# Mutations in a nanobody designed against an ArsR family regulator

The target is an ArsR family DNA-binding transcriptional regulator from Bacteroidota.

Target sequence: MRRDVFQAIADPTRREIIGLLAQQPLHLNAVADQFDISRPAISKHIKILTQCGLVKIRKQGRERFCEPSYDALSEVAQWTLQYRHFWNEKLDALDQFLSKP

Starting nanobody, numbered sequentially along the chain: QLQLVESGGGLVQAGGSMRLSCAASGTVLLGLAGWHRQAPGKQRELVARIRPVSTDYDDSVKGRFTISRDNTKNTVYLQMNSLKVEDTAVYYCAAGKRLSPYPEYDRFDYWGQGTQVTVSS

The two are predicted to dock like this:
């Protein structure tokens, strides 16, 4: 059973992980180095993000890279856009977050 | 060991624009970075902060300053527009060793040497 994307992004650490990976793909260890929490805790976050389709693990030789997958974010975007007439100014801020390079 | 080097400071007329650059070396600067400034006789203050998912600005510079990052150059920028004499200060690039999940716990562990920005009337 796939994990709910809204539950996955409710955690601020998981949102920051997505933001890091949007900048460049990273080894799991490199992701863990960015946070003041344990490596096992980061590994659990990555697993949750993978299970909901927000992160993919790509193998390059013996290395395993975490990279973003944006397909699951379309559900979040669609959910927010159904209320766009209330949030026109706020949707510009959200769009910048989701489309950062 | 992370090293930060600021550039781009100097003299500018009020109403003008200036872009500060902060080149990082030793490690890739993906997490917490920011710009602080210290005017003569004043305490150092946070001007702008960038995190993977957000940016924050001091109220005195909102709408005039923009922090951004270029990962291909390992560089953080501060675009300063509509400069005022009150913006005159030494500007410091700073970075955090690690991200906290919440911005209120952010700590800046690495600092550049500073670059002088002088805004003349």
């Amino acid at each position: 059973m796939r994990r709910d994307v809204f539950q996955a992004i409710a955690d601020p650490t998981r949102r920051e992980i997505i933001g890091l990976l949007a900048q460049q793909p990273l080894h799991l260890n490199a992701v863990a180095d960015q946070f003041d929490i344990s490596r096992p805790a980061i590994s659990k976050h990555i697993k949750i993000l993978t299970q909901c389709g927000l992160v993919k693990i790509r193998k390059q030789g013996r290395e395993r890279f975490c990279e973003p997958s944006y397909d699951a974010l379309s559900e979040v975007a669609q959910w927010t856009l159904q209320y766009r007439h209330f949030w026109n100014e706020k949707l510009d801020a959200l769009d910048q977050f989701l489309s950062k390079p | 060991q992370l090293q930060l080097v600021e550039s781009g400071g100097g003299l500018v007329q009020a109403g003008g624009s200036m872009r500060l650059s902060c080149a990082a070396s030793g490690t890739v600067l993906l997490g917490l970075a920011g710009w602080h400034r210290q005017a003569p006789g004043k305490q150092r203050e946070l001007v702008a902060r960038i995190r993977p998912v957000s940016t924050d600005y001091d109220d005195s510079v909102k709408g005039r300053f923009t922090i951004s990052r270029d990962n291909t150059k390992n560089t953080v920028y501060l675009q300063m527009n509509s400069l005022k004499v009150e913006d005159t200060a030494v500007y410091y690039c700073a970075a955090g060793k690690r991200l906290s999940p919440y911005p209120e716990y952010d700590r800046f562990d690495y600092w550049g040497q500073g670059t002088q920005v002088t805004v003349s009337s």

All structures and binding outcomes here are computed predictions, and none has been checked by experiment.

(1) The first design combines G31Q in the binder's CDR1 with P52M in CDR2. Gly31 only grazes target Gln34, while Pro52 rests against target Gly19 and Leu20. It would seem that the pair lowers predicted affinity, and the starting sequence remains the working design. No reliable pose emerges, so contacts cannot explain the loss, although either larger side chain might crowd the interface.

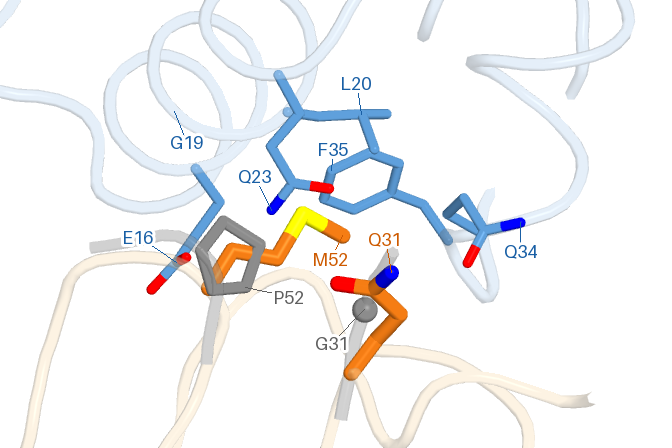
G31Q and P52M near target Gly19, Leu20 and Gln34, with old side chains in gray, new ones in orange and target residues in blue. Only one of the repeated predictions is pictured each time, with dashes for its possible hydrogen bonds; only those that persist from model to model count as bonds in the text.

(2) V53A shortens a CDR2 side chain that lies against Glu16, in a target helix. When it is introduced, the modelled complex is tighter, and this becomes the working design. Ala53 still touches Glu16 and adds a backbone hydrogen bond to it, while binder Pro52 now contacts that glutamate and binder Ser54 hydrogen-bonds to it. Removing the branched side chain probably lets the loop settle closer to the helix.

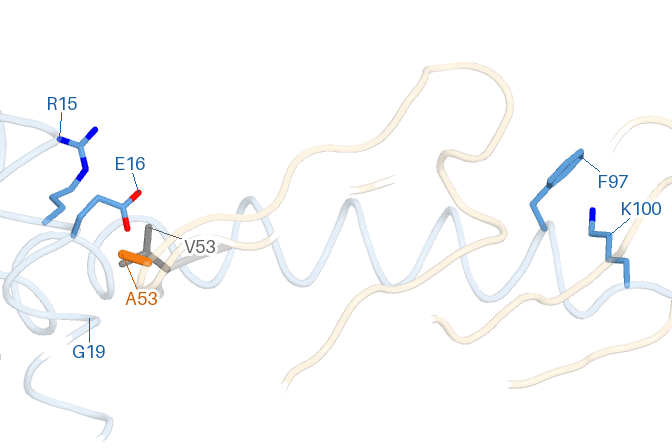
V53A with target Arg15, Glu16 and Gly19.

(3) This design pairs L30Y with S54H. Leu30 in CDR1 nestles among target Leu20, Gln23, Gln24 and Leu26, and Ser54 in CDR2 hydrogen-bonds to target Glu16. Once both mutations are made, the binder is expected to grip more loosely than the working design does. Tyr30 keeps the backbone hydrogen bond to Gln23 and gains a hydrogen bond to Gln24, but loses packing with Gln23 and Leu26. His54 hardly reaches Glu16, though binder Ala53 picks up target Arg15. Either change could account for the loss.

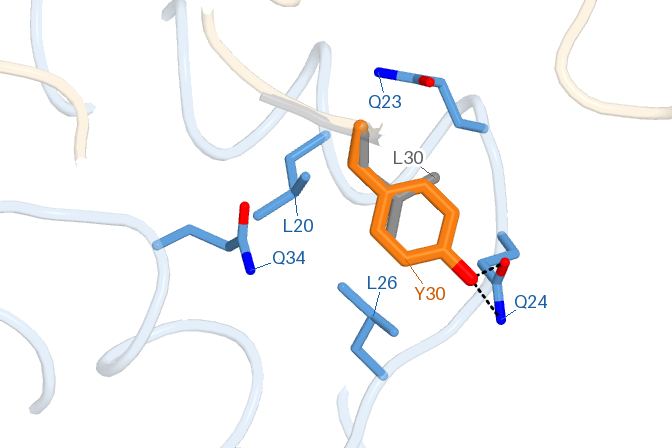
L30Y among target Leu20, Gln23, Gln24 and Leu26.

(4) A53V is combined with Y102G in CDR3. Ala53 sits against target Glu16, and Tyr102 has no lasting target contact in the working design. These mutations appear to leave predicted affinity lower. Val53 keeps its packing and backbone hydrogen bond with Glu16, but binder Arg51 and Pro52 lose their packing there and Ser54 loses its hydrogen bond. This fits the idea that valine holds the loop away, although the added flexibility of Gly102 may contribute.

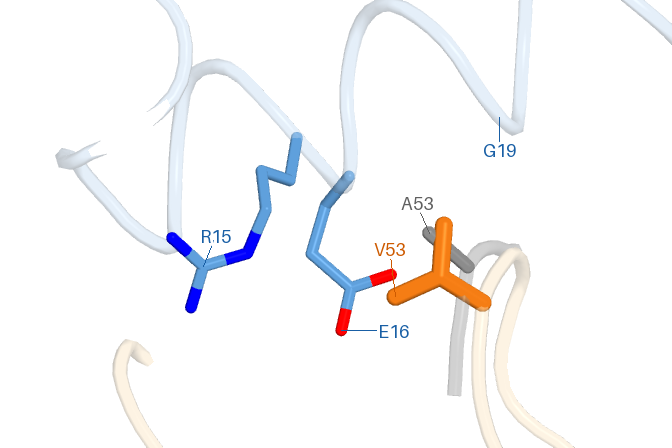
A53V beside target Arg15, Glu16 and Gly19.

(5) V28I and R98K are conservative mutations in CDR1 and CDR3. Val28 just brushes target Gln24, while Arg98 lies along target Gln34, Phe35 and Asp36. When both are introduced, the computed complex is tighter, and they join V53A in the working design. Ile28 stays peripheral. Lys98 keeps the packing and hydrogen-bonds to the backbone of target Asp33, near the end of a helix, where exposed carbonyls suit a positive group. That makes lysine the likelier contributor, though neither mutation is tested alone.

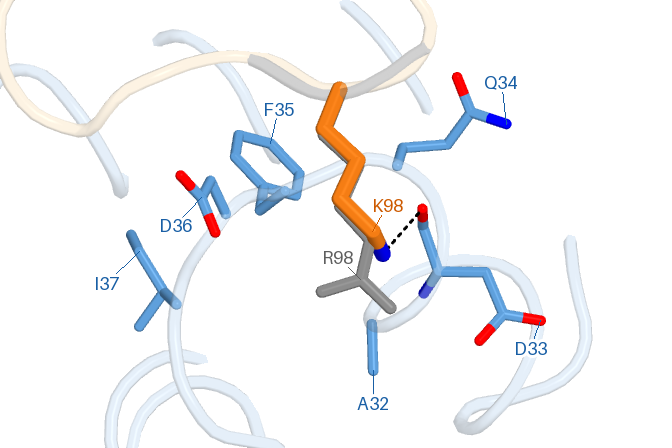
R98K alongside target Asp33, Gln34, Phe35 and Asp36.

(6) D56A removes a negative charge from CDR2, where Asp56 makes no persistent contact with the target. With this mutation, the binder is predicted to hold on about as tightly as the working design, which keeps Asp56. Ala56 does not engage the target either, which probably explains the lack of effect.

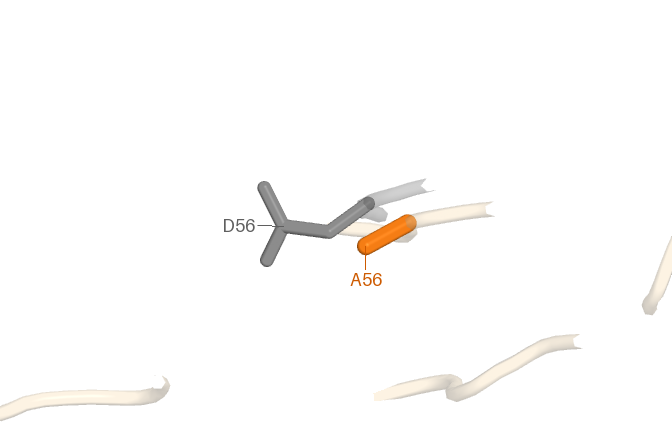
D56A, with no target residue near enough to be drawn.

(7) A53N and L99W enlarge side chains in CDR2 and CDR3. In the working design, Ala53 touches target Arg15 and Glu16, and Leu99 leans on target Phe35 while its backbone hydrogen-bonds to the backbone of Gln34 and Asp36. It would seem that the pair leaves computed affinity far lower. The complex cannot be modelled with confidence, so crowding at either site is only a possible explanation.

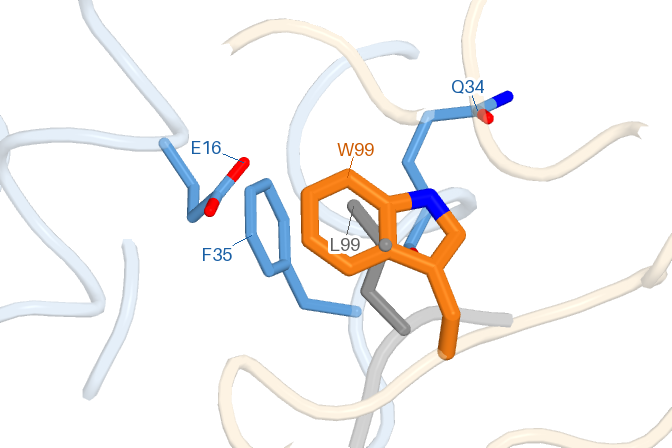
L99W near target Glu16, Gln34 and Phe35.

(8) A53E places a longer, acidic side chain where the binder's alanine meets target Arg15 and Glu16. When it is introduced, the predicted complex is much weaker. Glu53 retains those contacts and reaches target Gly19, hydrogen-bonding to its backbone. However, binder Ser54 loses its hydrogen bond to Glu16, and binder Lys98 loses its packing with target Gln34. Extra bulk and a like charge beside Glu16 plausibly cost more than the new contacts return.

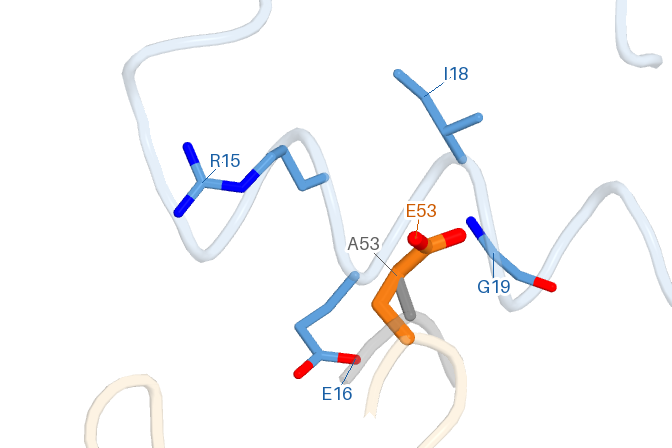
A53E with target Arg15, Glu16, Ile18 and Gly19.

(9) L99Y substitutes an aromatic ring for the CDR3 leucine that rests on target Phe35. Once it is made, the binder is expected to grip far more loosely than the working design does. Tyr99 preserves the backbone pairing and the Phe35 contact, and also presses against target Glu16 and Gln34. Meanwhile, binder Pro52 parts from Glu16, and binder Lys98 loses its hydrogen bond to target Asp33. The ring seems to make room for itself at the expense of both loops.

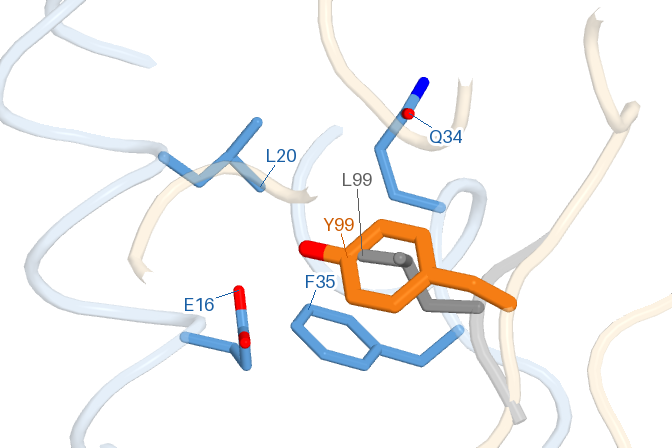
L99Y among target Glu16, Leu20, Gln34 and Phe35.

(10) L99V puts a shorter aliphatic side chain at the same binder position, next to target Phe35. The mutation appears to leave predicted affinity about where it was, and the working design keeps leucine. Val99 maintains the Phe35 contact and the backbone hydrogen bonds to target Gln34 and Asp36. This suggests that backbone pairing and a modest hydrophobic side chain are sufficient here.

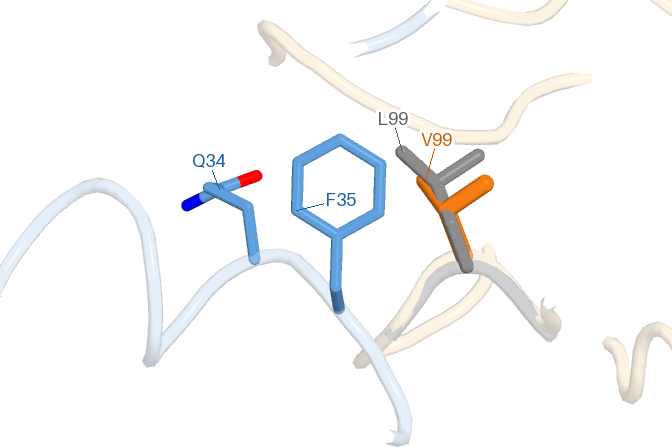
L99V beside target Gln34 and Phe35.

(11) K98N exchanges the binder's lysine for a short, neutral amide. Lys98 runs along target Gln34, Phe35 and Asp36 and hydrogen-bonds to the Asp33 backbone. With asparagine in place, the modelled complex is much weaker. Asn98 still makes the hydrogen bond and touches Phe35 and Asp36, but no longer lies against Gln34. That is a small contact change for so large a drop, so losing the positive charge near Asp33 and Asp36 may also matter.

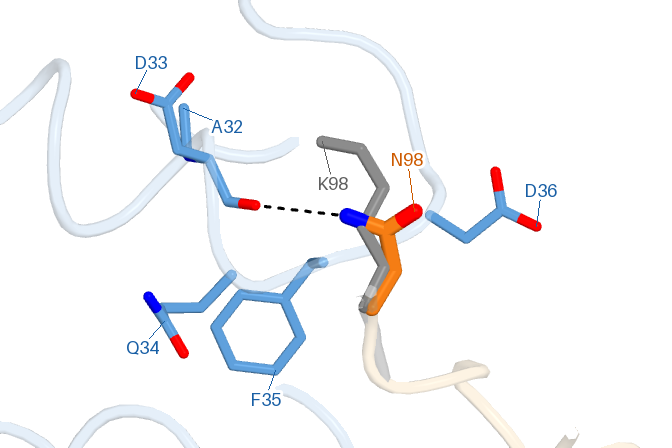
K98N alongside target Asp33, Gln34, Phe35 and Asp36.

(12) A53V and K98R restore two of the binder's starting residues. Ala53 contacts target Arg15 and Glu16, and Lys98 spans target Asp33 to Asp36. Once both are made, the predicted grip is far looser than that of the working design. Val53 does not touch Arg15, and Glu16 again loses its contacts with binder Pro52 and Ser54. Arg98 keeps the packing but lacks the hydrogen bond to Asp33. Since Ile28 is still present, V28I alone is unlikely to explain the earlier gains.

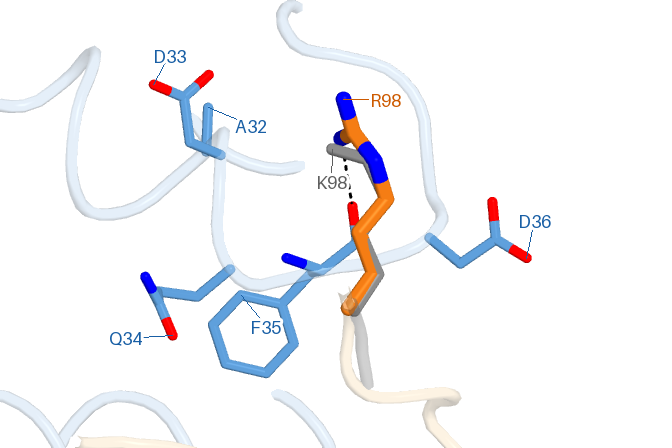
K98R next to target Asp33, Gln34, Phe35 and Asp36.

(13) P52R is paired with K98H. Binder Pro52 fits against target Glu16, Gly19 and Leu20, while Lys98 follows the target from Asp33 to Asp36. It would seem that these mutations leave modelled affinity much lower. There is no dependable pose from which to read new contacts. Arginine may be too large for the proline's site, and histidine lacks lysine's reach and is usually uncharged, but their effects cannot be separated.

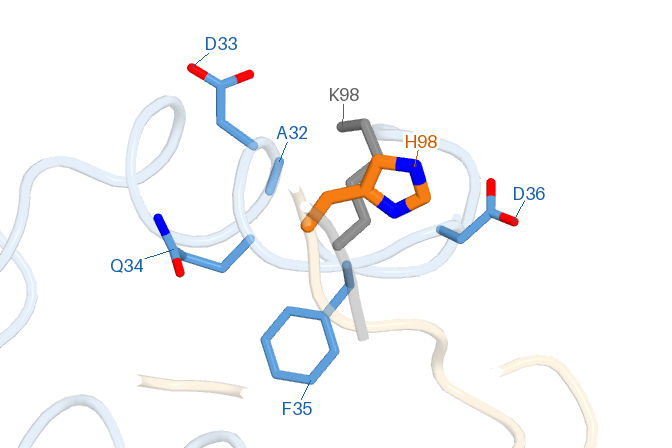
K98H laid onto the working design's pose, with target Ala32 through Asp36.

(14) L30D introduces a carboxylate where the CDR1 leucine lies against target Leu20, Gln23 and Gln24. When it is made, the computed complex is weaker. Asp30 keeps the backbone hydrogen bond to Gln23 and finds a new hydrogen bond to target Gln34, but the leucine's packing disappears, and binder Pro52 loses contact with target Glu16. As with tyrosine here, a new polar contact apparently does not replace a close nonpolar fit.

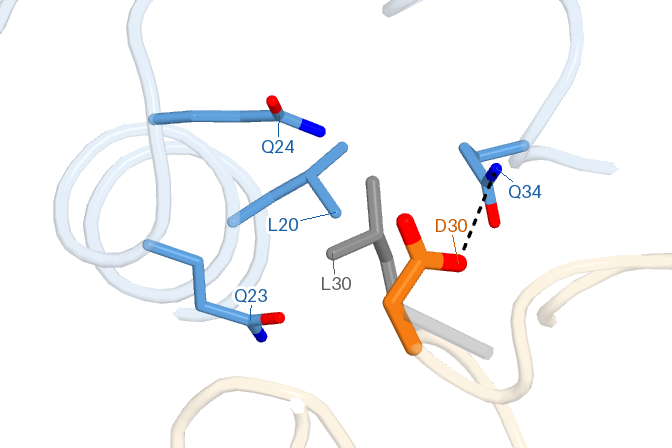
L30D among target Leu20, Gln23, Gln24 and Gln34.

(15) S54T in CDR2 is combined with Y102D in CDR3. Ser54 hydrogen-bonds to target Glu16, whereas Tyr102 has no stable partner on the target. Once both are made, the binder is expected to grip more tightly, and both enter the working design. Thr54 keeps the hydrogen bond and Asp102 remains unengaged, so the contacts do not explain the gain. Threonine might hold its hydroxyl more rigidly, but either mutation could be responsible.

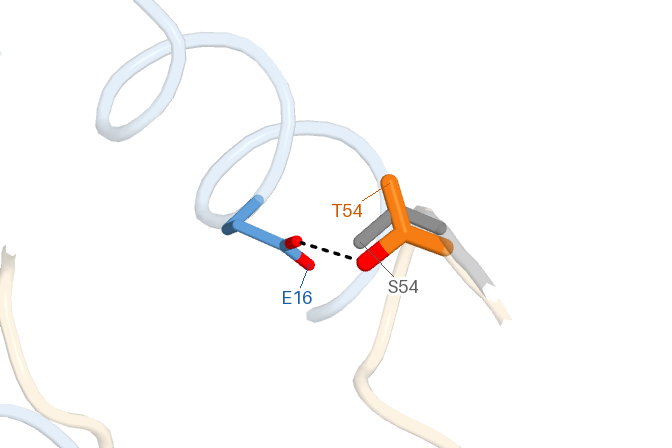
S54T beside target Glu16.

(16) R51N replaces the CDR2 arginine that forms a salt bridge with target Glu16. The mutation appears to leave predicted affinity lower. Asn51 hydrogen-bonds to Glu16, but binder Ala53 and Thr54 lose their own hydrogen bonds to it. Ala53 gains contact with target Arg15, and target Leu20 now touches binder Leu99 instead of Leu30. The salt bridge probably both attracts the glutamate and positions it for the rest of the loop.

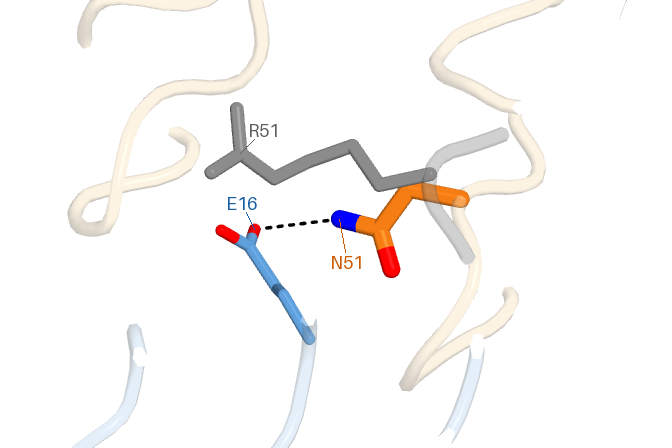
R51N with target Glu16.

(17) P52D and L99I alter CDR2 and CDR3. Pro52 sits on target Glu16, Gly19 and Leu20, and Leu99 contacts target Phe35 while pairing with the neighbouring backbone. When both are introduced, the predicted complex is much weaker, and no trustworthy pose is found. Because valine is tolerated at position 99, suspicion falls on Asp52, which would bring a negative charge close to Glu16 and Leu20, though it is not tested alone.

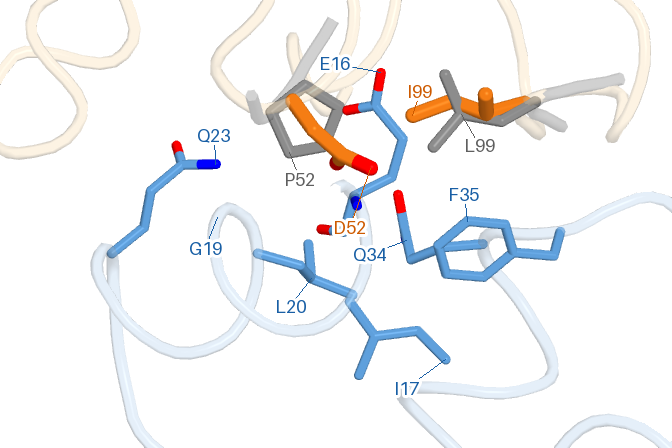
P52D and L99I laid onto the working design's pose, with target Glu16, Gly19, Leu20, Gln34 and Phe35.

The best design overall is design 15, which carries V28I, V53A, S54T, R98K and Y102D. It is predicted to bind far better than the starting nanobody, and its interface is modelled with confidence.

Final sequence: QLQLVESGGGLVQAGGSMRLSCAASGTILLGLAGWHRQAPGKQRELVARIRPATTDYDDSVKGRFTISRDNTKNTVYLQMNSLKVEDTAVYYCAAGKKLSPDPEYDRFDYWGQGTQVTVSS

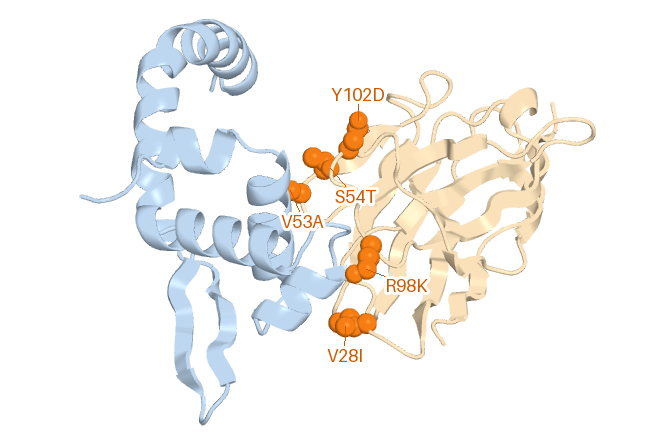
The whole final complex, with the target in pale blue, the binder in pale orange and side chains that differ from the start as orange spheres.

The predictions favor a binder whose CDR2 gathers closely around target Glu16. This calls for a positive arginine at position 51, a compact proline at 52 against target Gly19 and Leu20, a small alanine at 53 and a small hydroxyl side chain at 54. In CDR1, they favor leucine at 30 to cover the target patch of Leu20, Gln23, Gln24 and Leu26, with framework Asn71 also hydrogen-bonding to Gln23.

In CDR3, the predictions favor a long, positive lysine at 98 that reaches the backbone of target Asp33. At 99 they favor leucine or valine, touching target Phe35 while the backbones pair, and binder Pro101 extends the interface to target Asp36 and Ile37. Binder positions 28, 56 and 102 make little direct contact in the final design. The changes to avoid are added bulk or negative charge at 53 and probably 52, aromatic rings at 99, loss of the positive side chains at 51 and 98, and trading the nonpolar packing at 30 for a hydrogen bond.